# Nanobody substitutions against a Pseudoduganella DUF1311 protein

The target is a DUF1311 domain-containing protein from Pseudoduganella.

Target sequence: MRMNAVSILLCTFHLSGLCSSAHLPRDVSAYVENAEACEHFGGEYDSELPFDQKREIENGIRKYCSAANRQLSMLRKKYRRDPAMLAVINRHANEAVTDYR

Starting nanobody, numbered sequentially: QVQLVEYGGGSVQAGGYLRLSCVASGSSISNYVVGWYRQAPGKERELVASIDSDDETDYADSVKGRFTISRDNAKNTVYLQMNSLKPEDTAVYYCAALFIDTSAPVYWGQGTQVTVSS

Here is the predicted structure of the unmutated complex.
């Protein structure tokens, strides 16, 4: 789906116009940081990597993906009737976050 | 895609009332979470009222008992009835809609000015 001129206008609201994460509530911004770290480490994993490198990546996955997964369910409940905030929460709910067990 | 346009803003004396309309086109809003936000000069935008696809509603504490959100799916419109208006309600009012269960972006109207004079 392509963004249109309305999306540029959304960036000009203070929520999006100050380039976003500075205006997010602390609980949402903390989740976004964890979800981005989760995606980063999930994308780095390769079973052919050296043991120490795999261990570091696995530790990152465990730390950040588990945190983001717990935060996701809490934030969806808290912000269930706030369209703007729920959109931010859902945009960062990538497969590494949602599928973590 | 949905496009949103707000109507019904204007100037009113304190204690008065206004009804805002958020008219949608492009698709039905029956499966959207729709919110009214407002932003006064120098302040951050705040959620004022919202209605989900089950017609469950939430309100900011500052407007509870004075504002009522409702949806008319036949007219593809969400309303904000604003009663007992105060000067502190002066702001640009925006409607926003998010289709539940997708990662689609939130859709915003361009806003309508509400001015409440003493």
């Amino acid at each position: 789906m392509r963004m249109n001129a309305v999306s540029i206008l959304l960036c000009t609201f203070h929520l999006s116009g100050l380039c976003s994460s500075a205006h997010l509530p602390r609980d949402v911004s903390a989740y976004v940081e964890n979800a981005e770290a989760c995606e980063h480490f999930g994308g780095e994993y390769d079973s052919e990597l050296p043991f120490d490198q795999k261990r570091e990546i696995e530790n990152g996955i465990r730390k950040y993906c588990s945190a983001a997964n717990r935060q996701l369910s809490m934030l969806r409940k808290k912000y269930r009737r706030d369209p703007a905030m729920l959109a931010v929460i859902n945009r960062h709910a990538n497969e590494a976050v949602t599928d973590y067990r | 895609q949905v496009q949103l346009v707000e109507y019904g803003g204007g100037s009113v004396q304190a204690g008065g009332y206004l009804r805002l309309s958020c008219v949608a086109s492009g698709s039905s809003i029956s499966n959207y979470v729709v919110g009214w936000y407002r932003q006064a000069p120098g302040k951050e935008r705040e959620l004022v009222a919202s209605i989900d696809s089950d017609d469950e509603t939430d309100y900011a504490d500052s407007v509870k008992g004075r504002f009522t959100i409702s949806r008319d799916n036949a007219k593809n419109t969400v309303y904000l009835q604003m009663n007992s208006l105060k000067p502190e309600d002066t702001a640009v009012y925006y409607c926003a809609a998010l289709f539940i269960d997708t990662s689609a972006p939130v859709y915003w109207g361009q806003g309508t000015q509400v001015t409440v004079s003493s």

All structures and binding changes here are computed, and none is confirmed by experiment.

## Step 1: D101I/T102Y

What does D101I/T102Y do in CDR3?

Result: The variant is predicted to bind far worse. Originally D101 has no stable partner and T102 only grazes target N90. The variant cannot be placed reliably, so contacts offer no explanation.

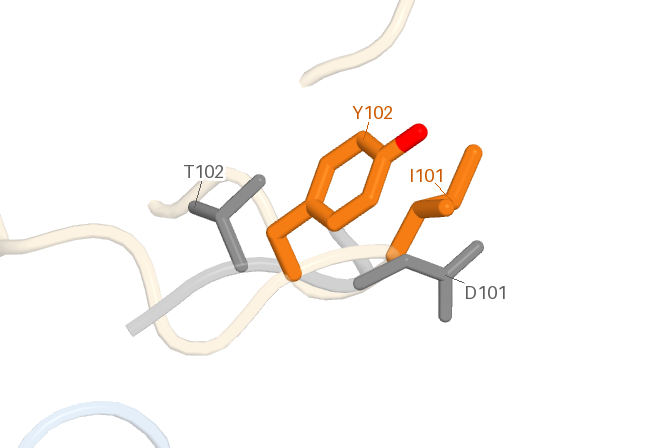
D101I/T102Y on the earlier pose, with old side chains gray and new ones orange; target residues, blue in close-ups, are too distant to appear. The close-ups each come from a single predicted structure, whose polar contacts are dashed; the text counts only contacts that most of the models share.

## Step 2: E56R/L98I/D101I

What if E56R reverses a CDR2 charge while L98I/D101I alters CDR3?

Result: This is expected to reduce affinity greatly. In the template, the best design so far, L98 rests against target P83 and L86, and E56 brushes target R81. Arginine might repel that residue, but no dependable complex emerges to show it.

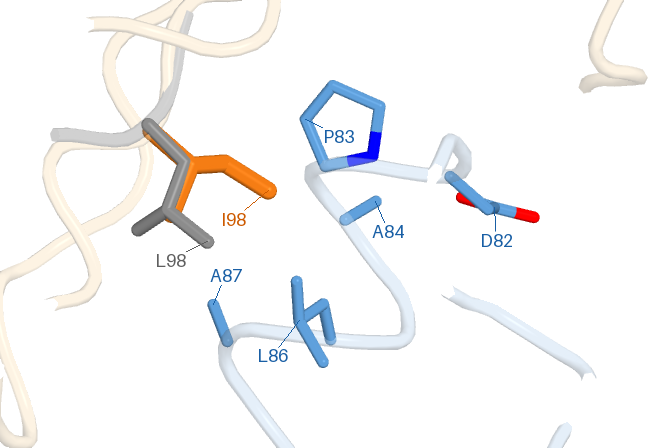
L98I on the earlier pose, near target P83, L86 and A87.

## Step 3: S50N/D58E

How does CDR2 respond to the longer side chains of S50N/D58E?

Result: The pair is computed to be highly unfavorable. S50 hydrogen-bonds to the backbone of target R81, and D58 forms a salt bridge with its side chain. The variant's binding mode is uncertain although polarity and charge are preserved, suggesting that length matters here.

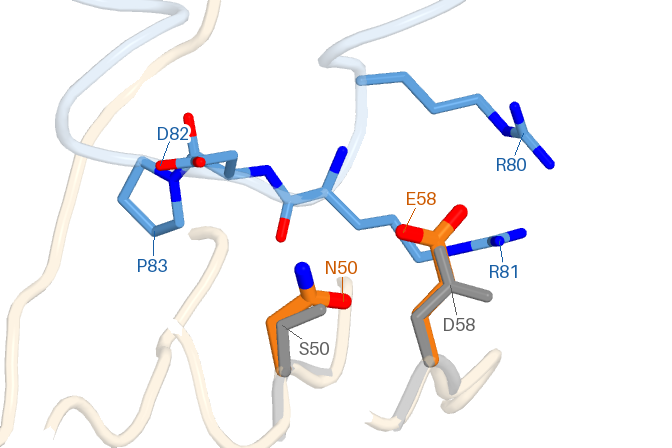
S50N/D58E on the earlier pose, beside target R80, R81, D82 and P83.

## Step 4: V34Y/D52E/L98W

What follows when V34Y/D52E/L98W enlarges a residue in each CDR?

Result: It is predicted to be strongly deleterious, with no convincing placement. Template V34 skims target P83, D52 pairs with target R81, and L98 meets target P83 and L86. Crowding is plausible, but no single substitution can be blamed.

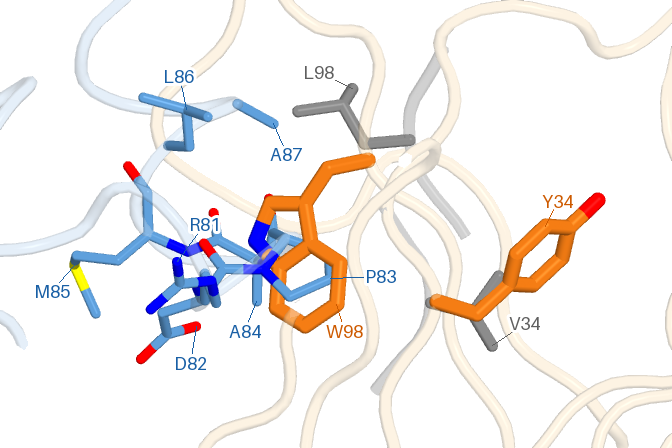
V34Y and L98W on the earlier pose, facing target R81 through A87.

## Step 5: D55G/P105E

How does D55G in CDR2 fare with P105E in CDR3?

Result: The pair is expected to enhance affinity and enters the template. Neither position holds a lasting contact before or after. The nanobody shifts, however: the backbones of D101 and S103 gain hydrogen bonds to target N90, and A104 settles against it. Adding glycine and removing proline may let the loops adjust.

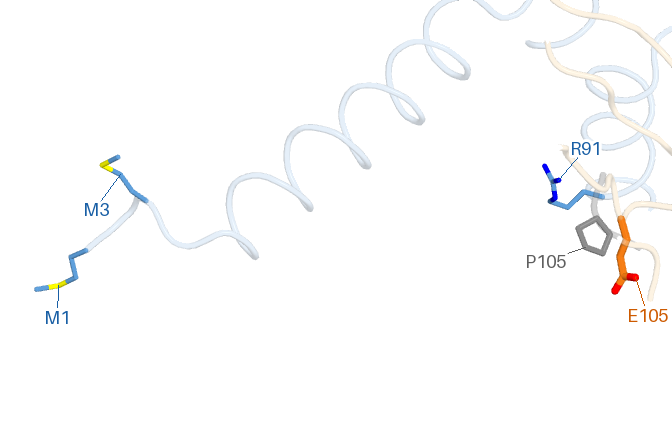
P105E with target M1, M3 and R91.

## Step 6: S103H/V106Y

What happens when S103H/V106Y adds rings to CDR3?

Result: Binding is predicted to be much worse, and the complex is poorly defined. The S103 backbone bonds to target N90, while V106 fits against target P83 and A87. That helical surface may lack room for tyrosine, though histidine could also be responsible.

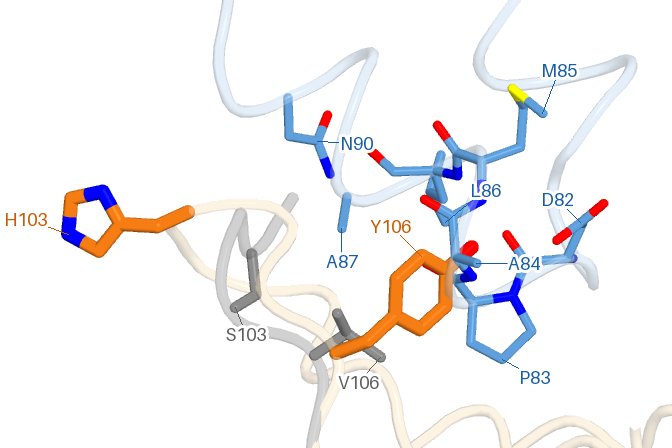
S103H/V106Y on the earlier pose, near target P83, A87 and N90.

## Step 7: T102Y

What does T102Y do alone in CDR3?

Result: It is predicted to be beneficial and is kept. Tyrosine retains threonine's backbone hydrogen bond to target N90 and reaches target R76, where an aromatic ring plausibly suits arginine's flat, charged group. The A104 backbone gains a bond to target R91, while D101 loses its bond to target N90.

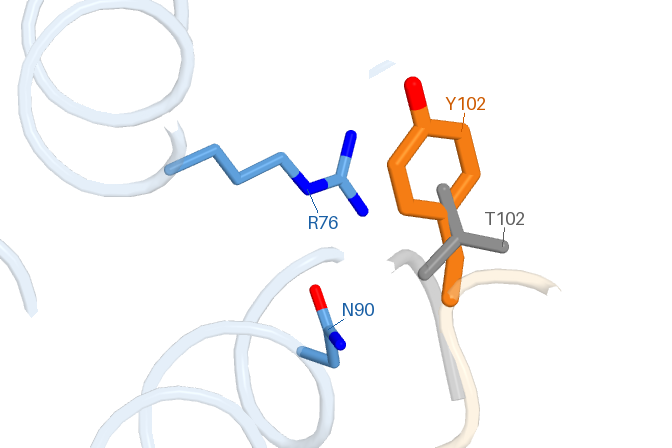
T102Y with target R76 and N90.

## Step 8: L98I

Does L98I, exchanging isomers in CDR3, matter?

Result: It is computed to be very unfavorable. L98 lies against target P83, L86 and A87, whereas the variant finds no reliable position. Isoleucine branches closer to the backbone, which this version of the loop may accommodate poorly.

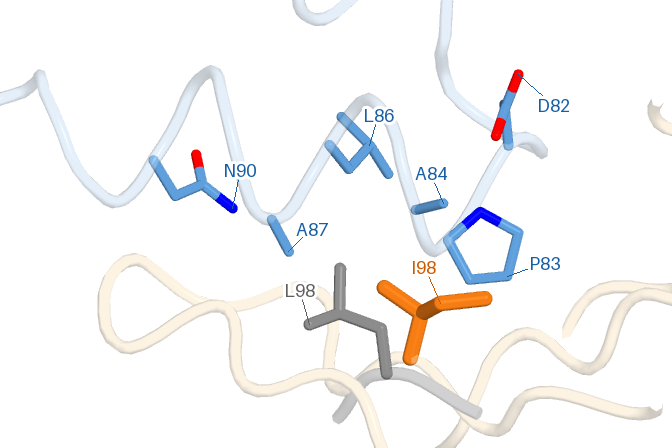
L98I on the earlier pose, beside target P83, L86, A87 and N90.

## Step 9: E56R/D101I

How does E56R/D101I fare with L98 in place?

Result: The pair is expected to reduce affinity. R56 touches target R81 as glutamate does, possibly bringing like charges together. Unlike aspartate, I101 contacts target L86 and bonds through its backbone to target N90, yet brings no net gain in this pair.

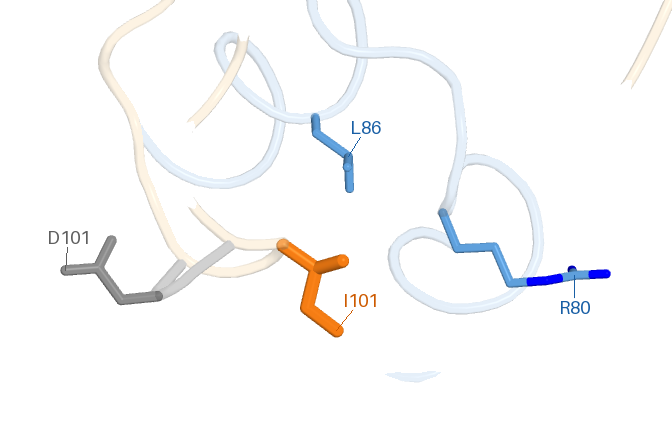
D101I near target R80 and L86, with the old binder on the new pose.

## Step 10: L98I/F99K/D101I

What does L98I/F99K/D101I do within CDR3?

Result: The combination is predicted to be strongly deleterious. The nanobody moves, and position 98 trades target L86 and A87 for A84 while keeping P83. Positions 99 and 101 remain unengaged. D58 loses its packing against target R81, and Y102 its backbone bond to target N90.

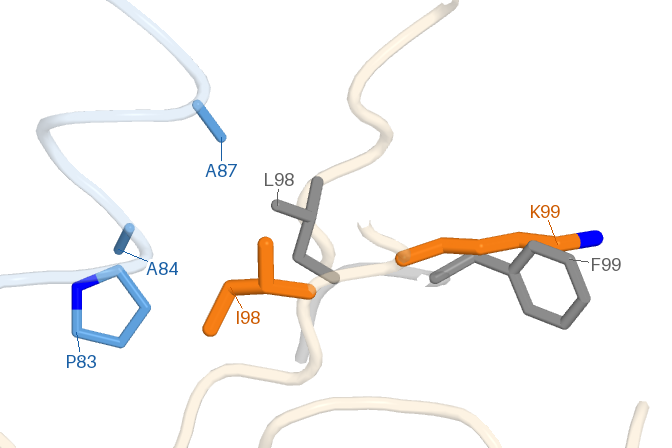
L98I and F99K near target P83, A84 and A87, with the old binder on the new pose.

## Step 11: E56R/L98I/D101I

How does E56R/L98I/D101I behave on the updated template?

Result: Again the variant is predicted to bind far worse. Template E56 leans on target R81, and L98 on target P83, L86 and A87. No trustworthy complex results, as with L98I alone.

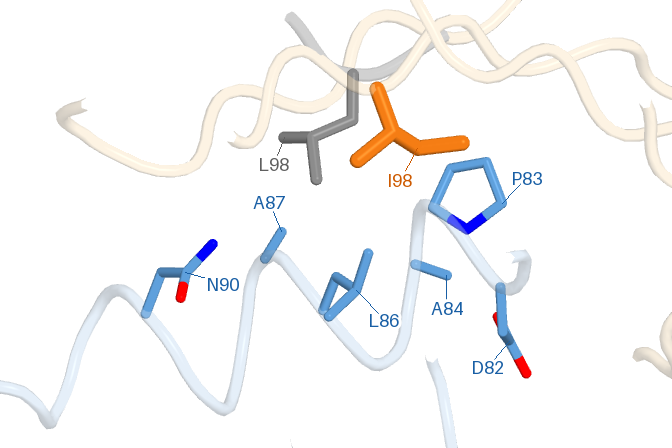
L98I on the earlier pose, facing target P83, L86 and A87.

## Step 12: S30R/D101I

What if S30R in CDR1 accompanies D101I?

Result: The pair is expected to reduce affinity sharply. Neither residue at position 30 engages the target steadily. I101 gains target L86 and a backbone bond to target N90, but the nanobody shifts. This costs the D58 salt bridge to target R81, L98's contact with target A87 and Y102's bond to target N90.

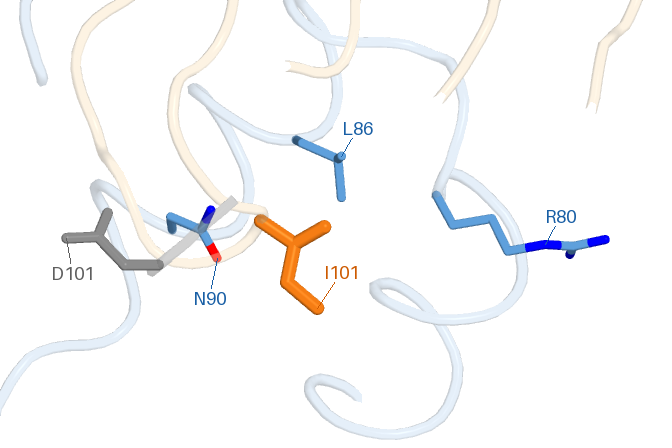
D101I with target R80, L86 and N90, the old binder overlaid on the new pose.

## Step 13: D101I

What does D101I do by itself?

Result: It is computed to be unfavorable. Replacing the unengaged aspartate adds packing against target R80 and L86 and a backbone bond to target N90. These gains do not explain the outcome.

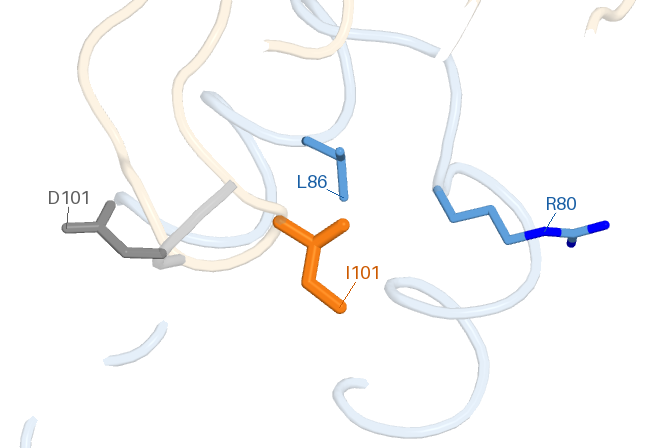
D101I beside target R80 and L86, with the old binder on the new pose.

## Step 14: L98Y/Y102W/A104N

How does CDR3 take the larger residues of L98Y/Y102W/A104N?

Result: Far worse binding is predicted, with no clear arrangement on the target. In the template, L98 meets target P83, L86 and A87, Y102 meets target R76, and A104 nestles against target N90 and R91. Extra bulk could disturb any of these fits.

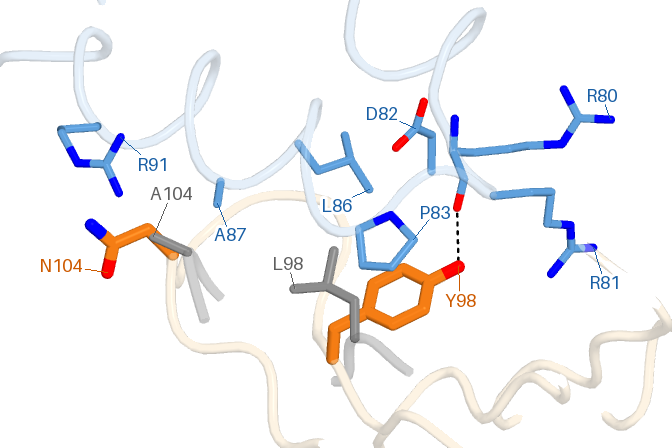
L98Y and A104N with target residues including P83, L86, A87 and R91.

## Step 15: L98I/I100S/D101I

What happens when I100S joins L98I/D101I in CDR3?

Result: The trio is predicted to bind better and becomes the template. I98 keeps leucine's partners, and the previously unengaged position 100 just brushes target L86. I101 lies against target R80 and L86, its backbone bonding to target N90. As the nanobody shifts, Y102 loses its bond to target N90 and A104 leaves target R91.

L98I and D101I are each predicted to be deleterious alone, so the small, polar serine may let the loop accommodate them.

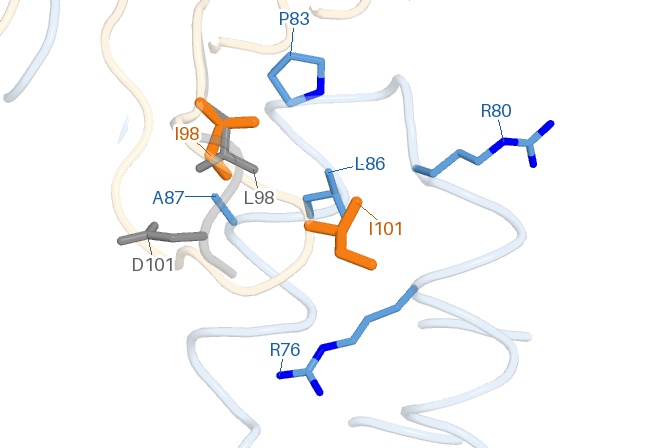
L98I and D101I near target R80, P83, L86 and A87, with the old binder on the new pose.

## Step 16: F99K

What comes of F99K, trading a CDR3 ring for a positive charge?

Result: It is expected to enhance affinity and is retained. Neither side chain has a lasting target contact, but A104 regains its packing against target R91, suggesting an indirect effect. This design differs from the step 10 variant only by I100S, which points to serine's importance in this loop.

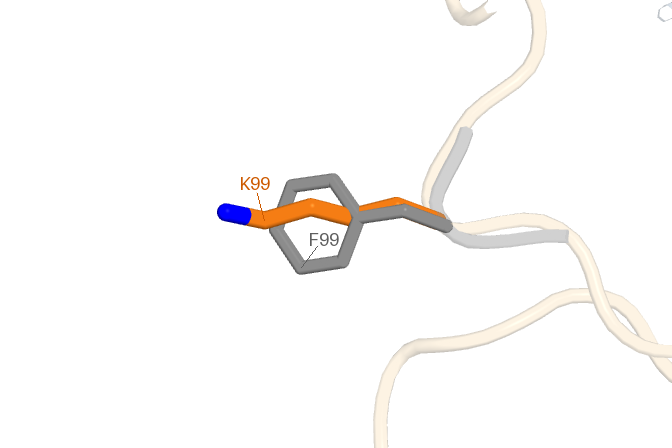
F99K, with no target residue near enough to draw.

## What does this target want from a binder?

The best design carries D55G/L98I/F99K/I100S/D101I/T102Y/P105E. It is predicted to bind far better than the start, with a confidently modelled interface.

Final sequence: QVQLVEYGGGSVQAGGYLRLSCVASGSSISNYVVGWYRQAPGKERELVASIDSDGETDYADSVKGRFTISRDNAKNTVYLQMNSLKPEDTAVYYCAAIKSIYSAEVYWGQGTQVTVSS

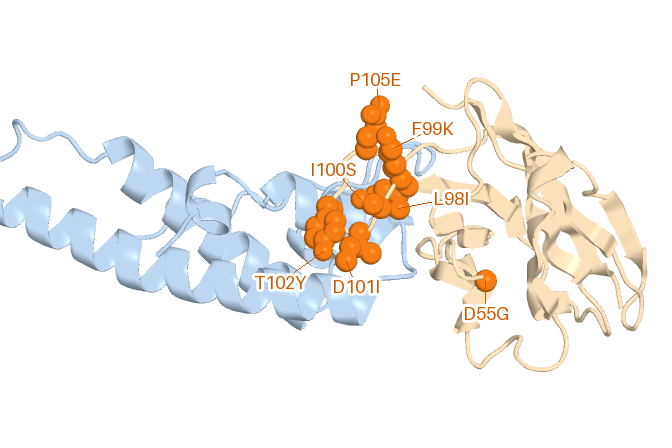
The final complex, target pale blue and binder pale orange, with substituted side chains as orange spheres.

The predictions favor surrounding target R81 with small, polar S50 and acidic D52, E56 and D58, with V33 alongside. In the unchanged framework, Y37 hydrogen-bonds to target D82 and A84, and E44 to target H23, while L47 and W108 add packing.

Along the target helix, they favor aliphatic side chains at binder positions 98 and 106, facing target P83, L86 and A87. Small A104, backbone bonds to target N90 and a tyrosine at 102 reaching target R76 complete the fit. Isoleucines at 98 and 101 are favored only alongside S100, and residues without steady contacts, K99 and the G55/E105 pair, also help.

The predictions disfavor combinations that lengthen or reverse the charge of the residues around target R81, or put large rings at binder positions 98 and 106. Added contacts alone do not ensure better predicted binding, so each CDR3 substitution needs judging with its neighbors.